# Designing a minibinder for a DUF3710 protein

A protein surface built largely from β-strands poses a mixed chemical problem. Its exposed backbone needs hydrogen-bond partners, its oily side chains need cover, and its charges need water or an opposite charge. Here the surface belongs to a DUF3710 domain-containing protein from Dermabacter, and the binder has 82 residues. Every structure and effect described comes from computational prediction, not measurement.

Target sequence: MGLFGRSKRKAAPAENMQASEESAPEPEEVKGPYDIADAPDDERLDFGSLQIPARDGMSIAVEVEQRSRAVTGLTLTYGDSQIQVNAFAAPKSEGLWDEIRKSLRESIASQGGTTETREGAFGTELYARIPIAVKGSNSRAHRPMRFVGIDGPRWFLRAVISGAALQAGPVREEIEDIIRSIVVVRGSMAKAPREVLELTIPGEGAATALPDENDPLGQGPTIAEVR

Starting binder: MIKELLKRLPKDAKRVKIEIRIGDEIIREIYFFFLPDGNIPNLDGTWYIKSKKAYYILYALDKDGNKLSEEEGDFSYDEFFE

The two are predicted to dock like this:
């Protein structure tokens, strides 16, 4: 069986040098993303089910659809790279990523895209090329993406990476450190497996989303406008 | 357009709230924390608005969420996120 470990502890990102050294002897044990019970004691913006620390060069965008009060997730931007993150309820006894990854592969293939499974910083990961519509054209472009799934206690974190971080190098290392810095807050409320965990806006009234999770038809509102 | 709006923020702005409206109804809110440095997140896969009467209000906010300024203009999804 091949080695599960990954190369880490590169000195390139300054933030990586400040990572907790408490777990230096055991590299597989060190990193997040964290469950709230294991979270480091540092300042974070609290978006409800996700807590995100401030980092130089990173911005955070949140969208709220007001009629449904749906929060579409958090989009983290670092340079020319983006991470879209969501957390989901998961059963206590088993992870979700293996089954979700298989479903993603099938879904992407059915849409005319391609996928490749790779071992990476977060275990088995899915690299994809997603077909997208080109405005004013019948031809399609493809958007490369990296899907990362992380199983935690009663939660599952999905991170979708795009942009420059898809290439090896310091930007990818920084994006991966950003993902490791995330804290997931499962909460105590009963939720069905795969139900998205609520996001809230710091300092605003709660934007309680998730009416879409009551409907097994998770059809997105990505209808192209009339061109 | 949003890039140009973000370039014109007051110097003390640390957050942005954008309301997309039709009449008195808010259809969508977009929040930015730790403002983007020239790069705008790809938001076009999450929603769209078909109405030609849509408009935006952009609020520039300080780190505590206090309003520093506001600006309003016509909203077109394709033009706004360019």
């Amino acid at each position: 069986m091949g080695l599960f470990g990954r190369s880490k502890r590169k000195a390139a990102p300054a933030e990586n040098m400040q990572a907790s050294e408490e777990s230096a002897p055991e590299p597989e044990e060190v990193k997040g993303p964290y469950d709230i019970a294991d979270a480091p004691d540092d300042e974070r913006l609290d978006f409800g089910s996700l807590q995100i620390p401030a980092r130089d060069g990173m911005s955070i965008a949140v969208e709220v659809e007001q009629r449904s009060r749906a929060v579409t997730g958090l989009t983290l931007t670092y340079g020319d790279s983006q991470i879209q993150v969501n957390a989901f309820a998961a059963p206590k006894s088993e992870g979700l990523w293996d089954e979700i990854r298989k479903s993603l592969r099938e879904s992407i293939a059915s849409q005319g895209g391609t996928t490749e499974t790779r071992e990476g910083a977060f275990g088995t990961e899915l690299y994809a090329r997603i077909p997208i519509a080109v405005k004013g054209s019948n031809s399609r472009a493809h958007r490369p993406m990296r899907f990362v799934g992380i199983d935690g206690p009663r939660w599952f974190l999905r991170a979708v990476i795009s942009g420059a971080a898809l290439q090896a190098g310091p930007v990818r290392e920084e994006i991966e450190d950003i993902i490791r810095s995330i804290v997931v807050v499962r909460g105590s409320m009963a939720k069905a497996p795969r139900e998205v965990l609520e996001l809230t806006i710091p300092g605003e009234g709660a934007a309680t989303a998730l009416p879409d999770e009551n409907d097994p038809l998770g059809q997105g509102p990505t209808i192209a406008e009339v061109r | 357009m949003i890039k140009e709006l973000l370039k014109r923020l007051p110097k003390d702005a640390k957050r942005v709230k954008i309301e997309i409206r039709i009449g008195d109804e808010i259809i969508r809110e977009i929040y930015f924390f730790f403002l983007p440095d020239g790069n705008i997140p790809n938001l076009d896969g999450t929603w769209y608005i078909k109405s030609k009467k849509a408009y935006y209000i952009l609020y520039a906010l300080d780190k505590d969420g206090n309003k520093l300024s506001e600006e309003e203009g016509d909203f077109s999804y394709d033009e706004f996120f360019e």

Each variant is built on, and compared with, the best design so far, called the working design.

## The binder's pairing strand

Could R15F+Y31N give the binder a tighter hold? Binder Arg15 only grazes target Leu45 and Pro202, while Tyr31 pairs its backbone with target Val62 and rests against Ile201 and Glu204. No, the predicted hold is far looser, and no reliable binding arrangement emerges. Losing the tyrosine ring may uncover a nonpolar surface, though either substitution could be responsible.

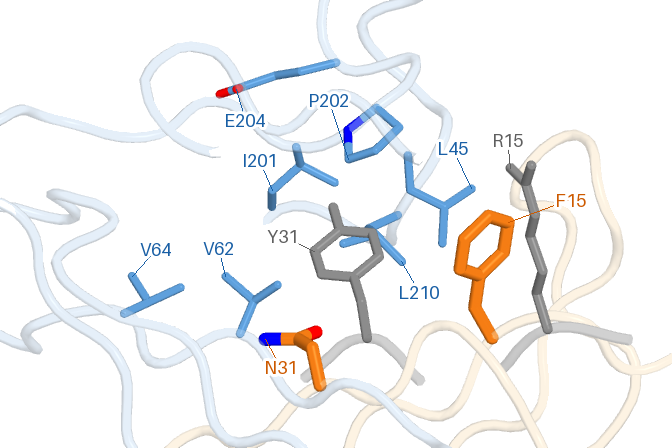
Y31N and R15F near target Leu45, Val62, Ile201, Pro202 and Glu204, with old side chains gray, new ones orange and target residues blue. The close-ups each come from a single predicted structure, whose polar contacts are dashed; some don't hold up in repeat predictions, and the text doesn't count them.

Does F33V+W47Y compromise binding? Binder Phe33 lies against target Leu45, Phe47, Ile201 and Pro202 and pairs its backbone with Ile60, while Trp47 touches target Glu63. Yes, predicted binding is severely compromised, and the binder's placement becomes uncertain. Valine is probably too short for that hydrophobic pocket, but the tryptophan changes too.

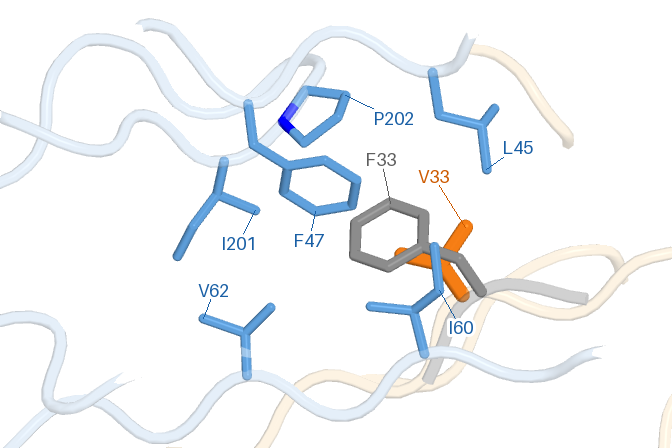
F33V among target Leu45, Phe47, Ile60, Ile201 and Pro202.

## The loop after the strand

What is your best estimate: does G45P strengthen, weaken or preserve binding? Binder Gly45 sits in a loop and has no lasting contact with the target. It strengthens binding, by this estimate, and joins the working design. Proline makes no lasting contact either, although binder Arg15 gains a hydrogen bond to the backbone of target Pro202. The proline ring may help by stiffening the loop.

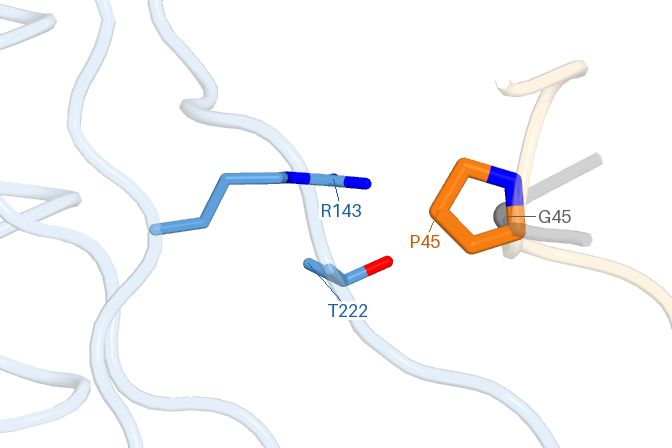
G45P with target Arg143 and Thr222.

If E29P+P41Y were the only difference from the working design, would binding stay the same? Binder Glu29 pairs its backbone with target Val64 and hydrogen-bonds to Gln66, while Pro41 leans on target Thr77. No, it is predicted to fall sharply, with no dependable docked structure. Proline lacks the amide hydrogen used in strand pairing, a plausible cause, though the bulky tyrosine may also interfere.

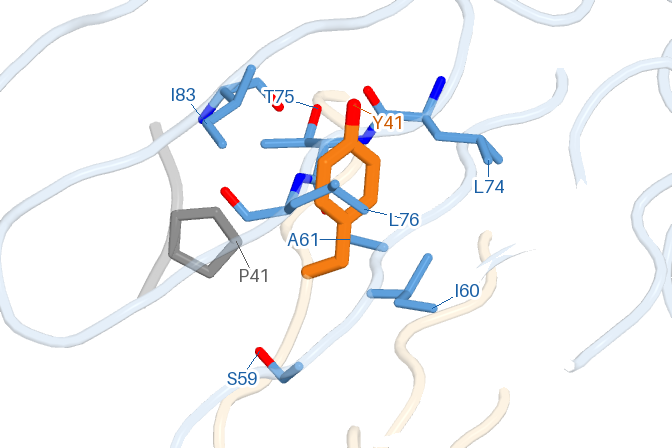
P41Y laid onto the earlier design's pose, near target Ser59, Ala61 and Thr75.

## The strand and the patch around target Leu45

Could I27V+F34S tighten the hold? Binder Ile27 pairs its backbone with target Gln66, and Phe34 covers target Leu45, Ala54, Met58 and Ile60. No, the modelled hold is looser. Val27 keeps the backbone bond, while Ser34 trades the ring's packing for a hydrogen bond to the backbone of target Met58. Binder Lys17 gains a salt bridge to target Glu204, and Arg15 loses its bond to target Pro202. Uncovering the oily patch is the likeliest cost.

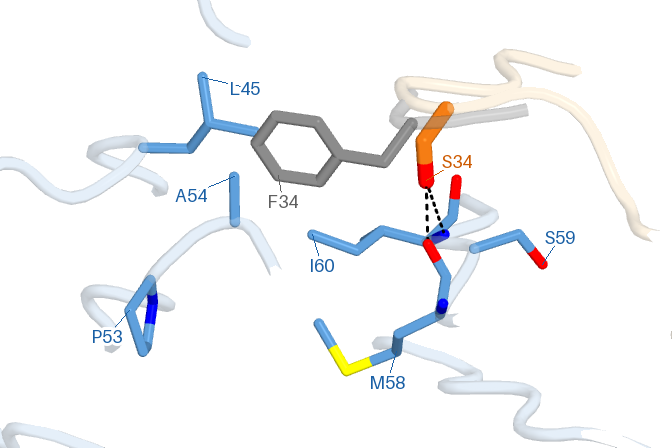
F34S beside target Leu45, Ala54, Met58 and Ile60.

Does F33R+F34W compromise binding? These two binder phenylalanines cover neighboring hydrophobic surfaces, both touching target Leu45 and Ile60. Yes, the prediction is far weaker and offers no trustworthy pose. Arginine would put a charge in an oily pocket, and tryptophan may crowd the site, but their effects cannot be separated.

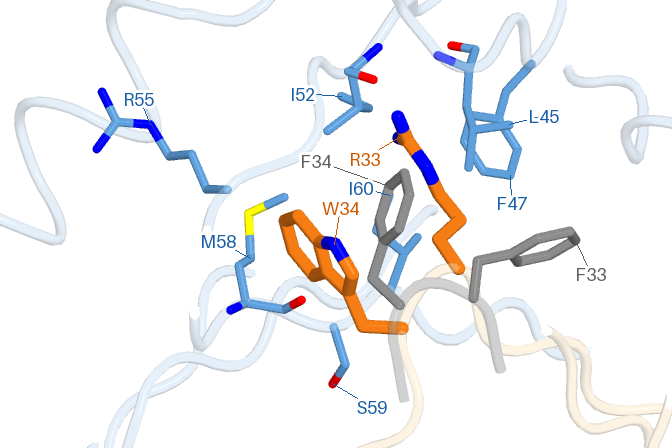
F33R and F34W laid onto the earlier design's pose, near target Leu45, Phe47, Met58 and Ile60.

Would you expect F34L+Y48E to strengthen, weaken or preserve binding? Binder Phe34 covers the Leu45 patch, while Tyr48 touches target Glu225 and pairs its backbone with Val226. Binding is roughly preserved, by this estimate, so the working design stands. Glu48 has no persistent contact, and Leu34 only brushes target Met58 and Ser59. However, binder Leu35 now touches target Ala54 and Arg55 and pairs with the Met58 backbone, which may compensate.

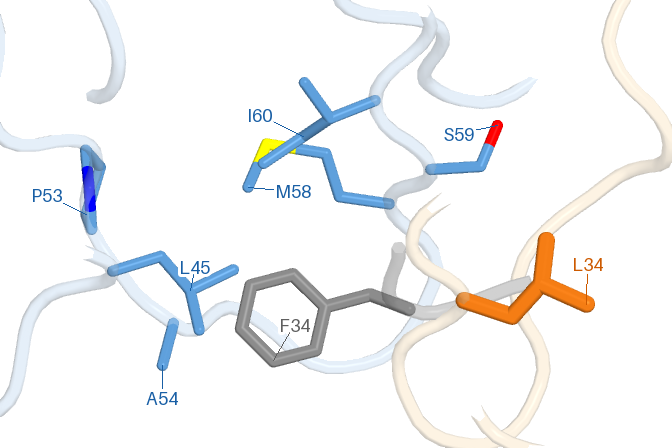
F34L with target Leu45, Ala54, Met58, Ser59 and Ile60.

With I26Y+I30R as the only difference, would binding stay the same? Binder Ile26 rests on target Gln66, and Ile30 lightly touches target Val62 and Glu63. No, it is predicted to drop steeply, leaving the pose unresolved. Such modest contacts hardly explain this, though both isoleucines may support the binder's own strand.

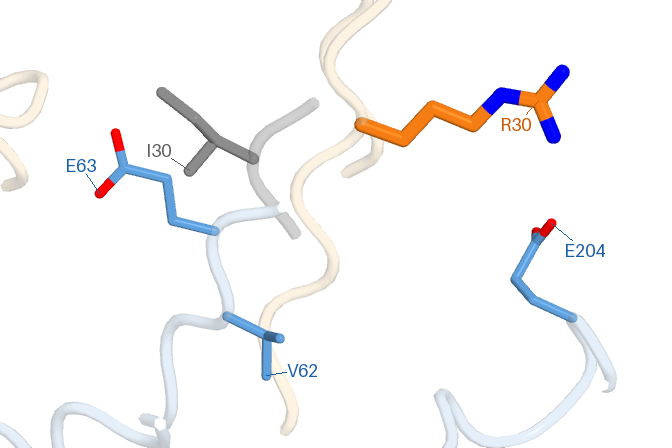
I30R laid onto the earlier design's pose, near target Val62, Glu63 and Glu204.

Could F34L alone give a tighter hold? It removes the binder's ring from target Leu45, Ala54, Met58 and Ile60 while keeping Tyr48. No, the predicted hold stays similar, and the substitution is not kept. Binder Leu35 again moves onto target Ala54 and Arg55, while Phe33 loses target Leu45. This shift therefore follows from F34L, and the earlier Y48E apparently mattered little.

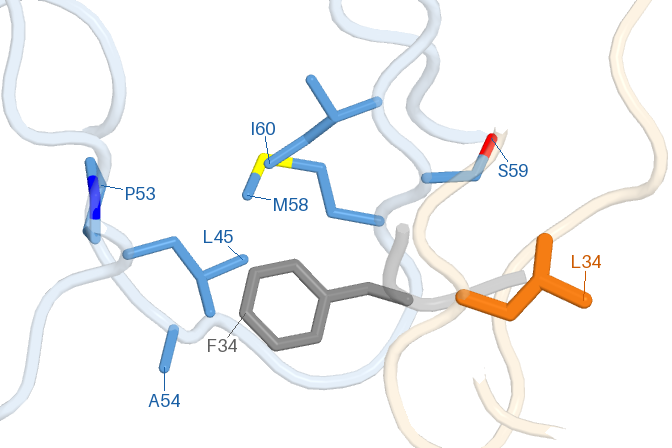
F34L alone, beside target Leu45, Ala54, Met58 and Ser59.

Does L35F+Y48R compromise binding? Binder Leu35 barely reaches target Ser59, and Tyr48 contacts target Glu225 and Val226. It doesn't; predicted binding strengthens, and both substitutions are carried forward. Phe35 covers target Leu45, Ala54, Arg55, Met58 and Ile60 and pairs with the Met58 backbone, while binder Phe34 shifts to target Ser59. Arg48 just grazes target Val226, and binder Lys17 forms a salt bridge with target Glu204. Getting both ring packing and a backbone bond from position 35 probably helps, although L35F is not tested alone.

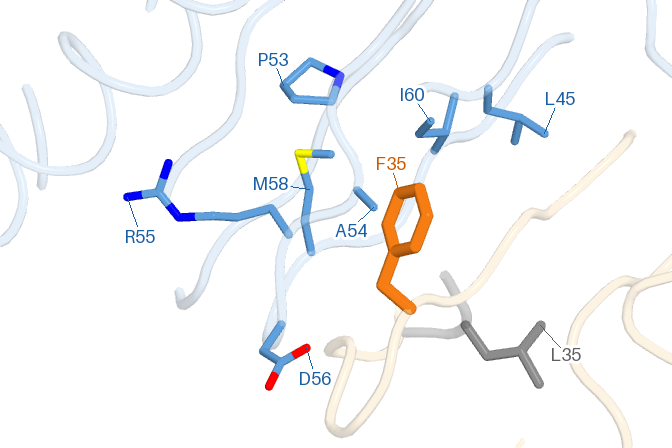
L35F with the old binder laid onto the new pose, among target Leu45, Ala54, Arg55, Met58 and Ile60.

## The strand's ends and the periphery

By your estimate, does I26N+E29L strengthen, weaken or preserve binding? Binder Ile26 touches target Gln66, and Glu29 pairs its backbone with target Val64. It is computed to weaken binding greatly, and no convincing complex forms. Leucine can still make backbone bonds, so the contacts give no clear cause. Asparagine's low preference for strands may contribute.

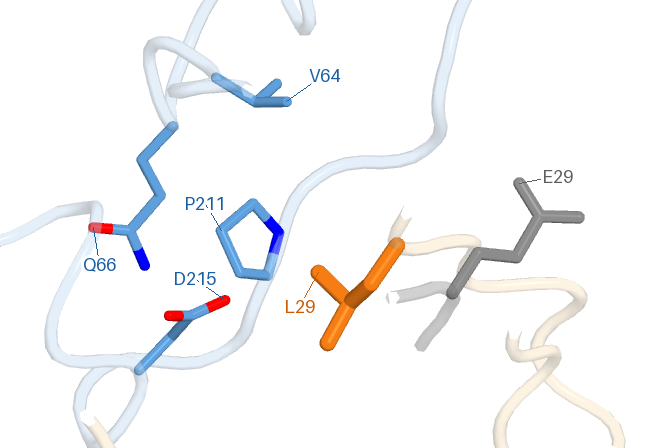
E29L near target Val64, Gln66, Pro211 and Asp215.

If Y55H were the only change, would binding stay the same? Binder Tyr55, in the fourth strand, has no regular contact with the target. Yes, predicted binding is about the same, and the working design keeps tyrosine. Histidine also stays clear of the target, which probably explains the tolerance, though binder Asp44 now touches target Arg143.

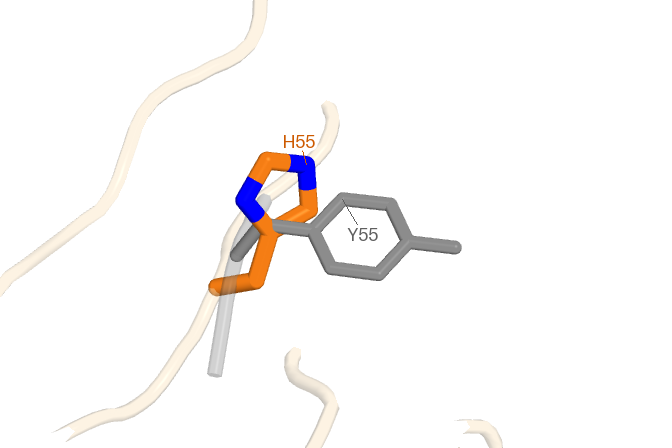
Y55H, with no target residue close enough to be drawn.

Could I2L+E82D tighten the hold? Neither binder Ile2, in the first helix, nor the terminal Glu82 steadily touches the target. Yes, the predicted hold is tighter, and both enter the working design. The new residues also stay off the target, but binder Ile27 gains contact with target Val226, and binder Leu43 with target Ala61 and Thr75. The effect appears indirect, and its mechanism is unclear.

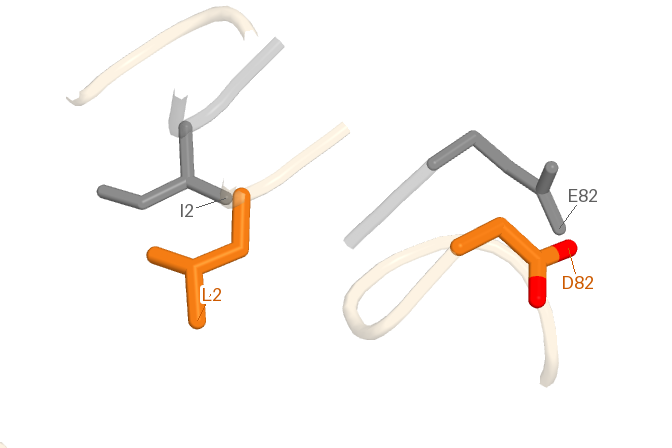
E82D and I2L, with no target residue close enough to be drawn.

Does F34L compromise binding in this setting? Binder Phe34 now rests only on target Ser59. Yes, predicted binding is weaker. Leu34 skims target Met58 and Ser59, and the packing just gained by binder Ile27 and Leu43 disappears, although binder Arg28 and Glu29 gain contacts with target Glu65 and Gln66. With Phe35 already on the patch, the earlier compensation may no longer be available.

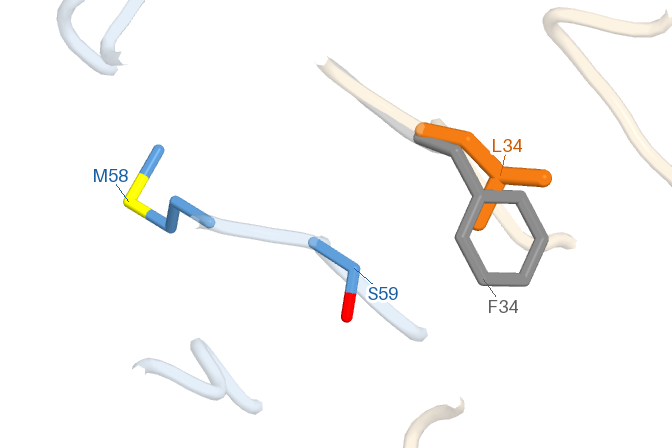
F34L beside target Met58 and Ser59.

Would you estimate that D37W+K50V strengthens, weakens or preserves binding? Binder Asp37 brushes target Gly57, while Lys50 forms a salt bridge with target Glu225 and pairs its backbone with Val226. It weakens binding greatly, by this estimate. Neither new residue holds a contact. Binder Phe35 also loses its packing on target Arg55 and Met58, and Pro36 its backbone bond to target Gly57. Both the lost charge pair and the disturbed loop could contribute.

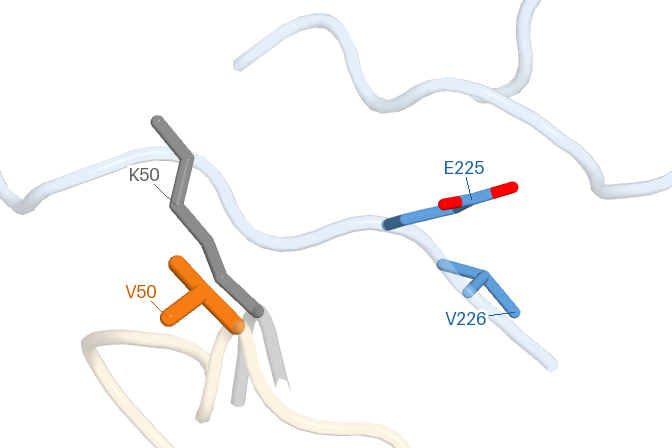
K50V beside target Glu225 and Val226.

## What this target wants

The best design carries I2L+L35F+G45P+Y48R+E82D. It is predicted to bind far better than the starting binder, and its interface is modelled with confidence.

Final binder: MLKELLKRLPKDAKRVKIEIRIGDEIIREIYFFFFPDGNIPNLDPTWRIKSKKAYYILYALDKDGNKLSEEEGDFSYDEFFD

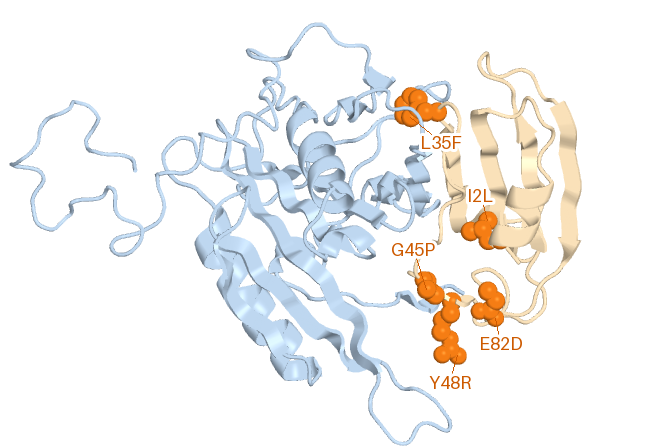
The final complex, with the target pale blue, the binder pale orange and side chains that differ from the start as orange spheres.

The predictions favor a binder that pairs backbone to backbone along two stretches of the target. Binder residues 27, 29, 31, 33, 35 and 36 follow target Gln66 through Gly57, while residues 46, 48 and 50 pair with target Ala224 and Val226.

They also favor aromatic rings over the hydrophobic surfaces: binder Tyr31 against target Val62, Val64 and Ile201, Phe33 against target Leu45, Phe47, Ile201 and Pro202, and Phe35 on target Leu45, Ala54 and Ile60. Beside Phe35, phenylalanine suits position 34 better than leucine, and proline suits loop position 45 better than glycine. Salt bridges complete the modelled interface, joining binder Lys17, Glu25, Arg28, Asp44 and Lys50 to target Glu204, Arg67, Glu63, Arg143 and Glu225, respectively.

The predictions argue against proline within the pairing strand, small or charged replacements for its aromatic residues, replacing binder Ile26, and removing the charge at Lys50. Each of these warnings rests on paired substitutions, so the blame on any one position remains an inference.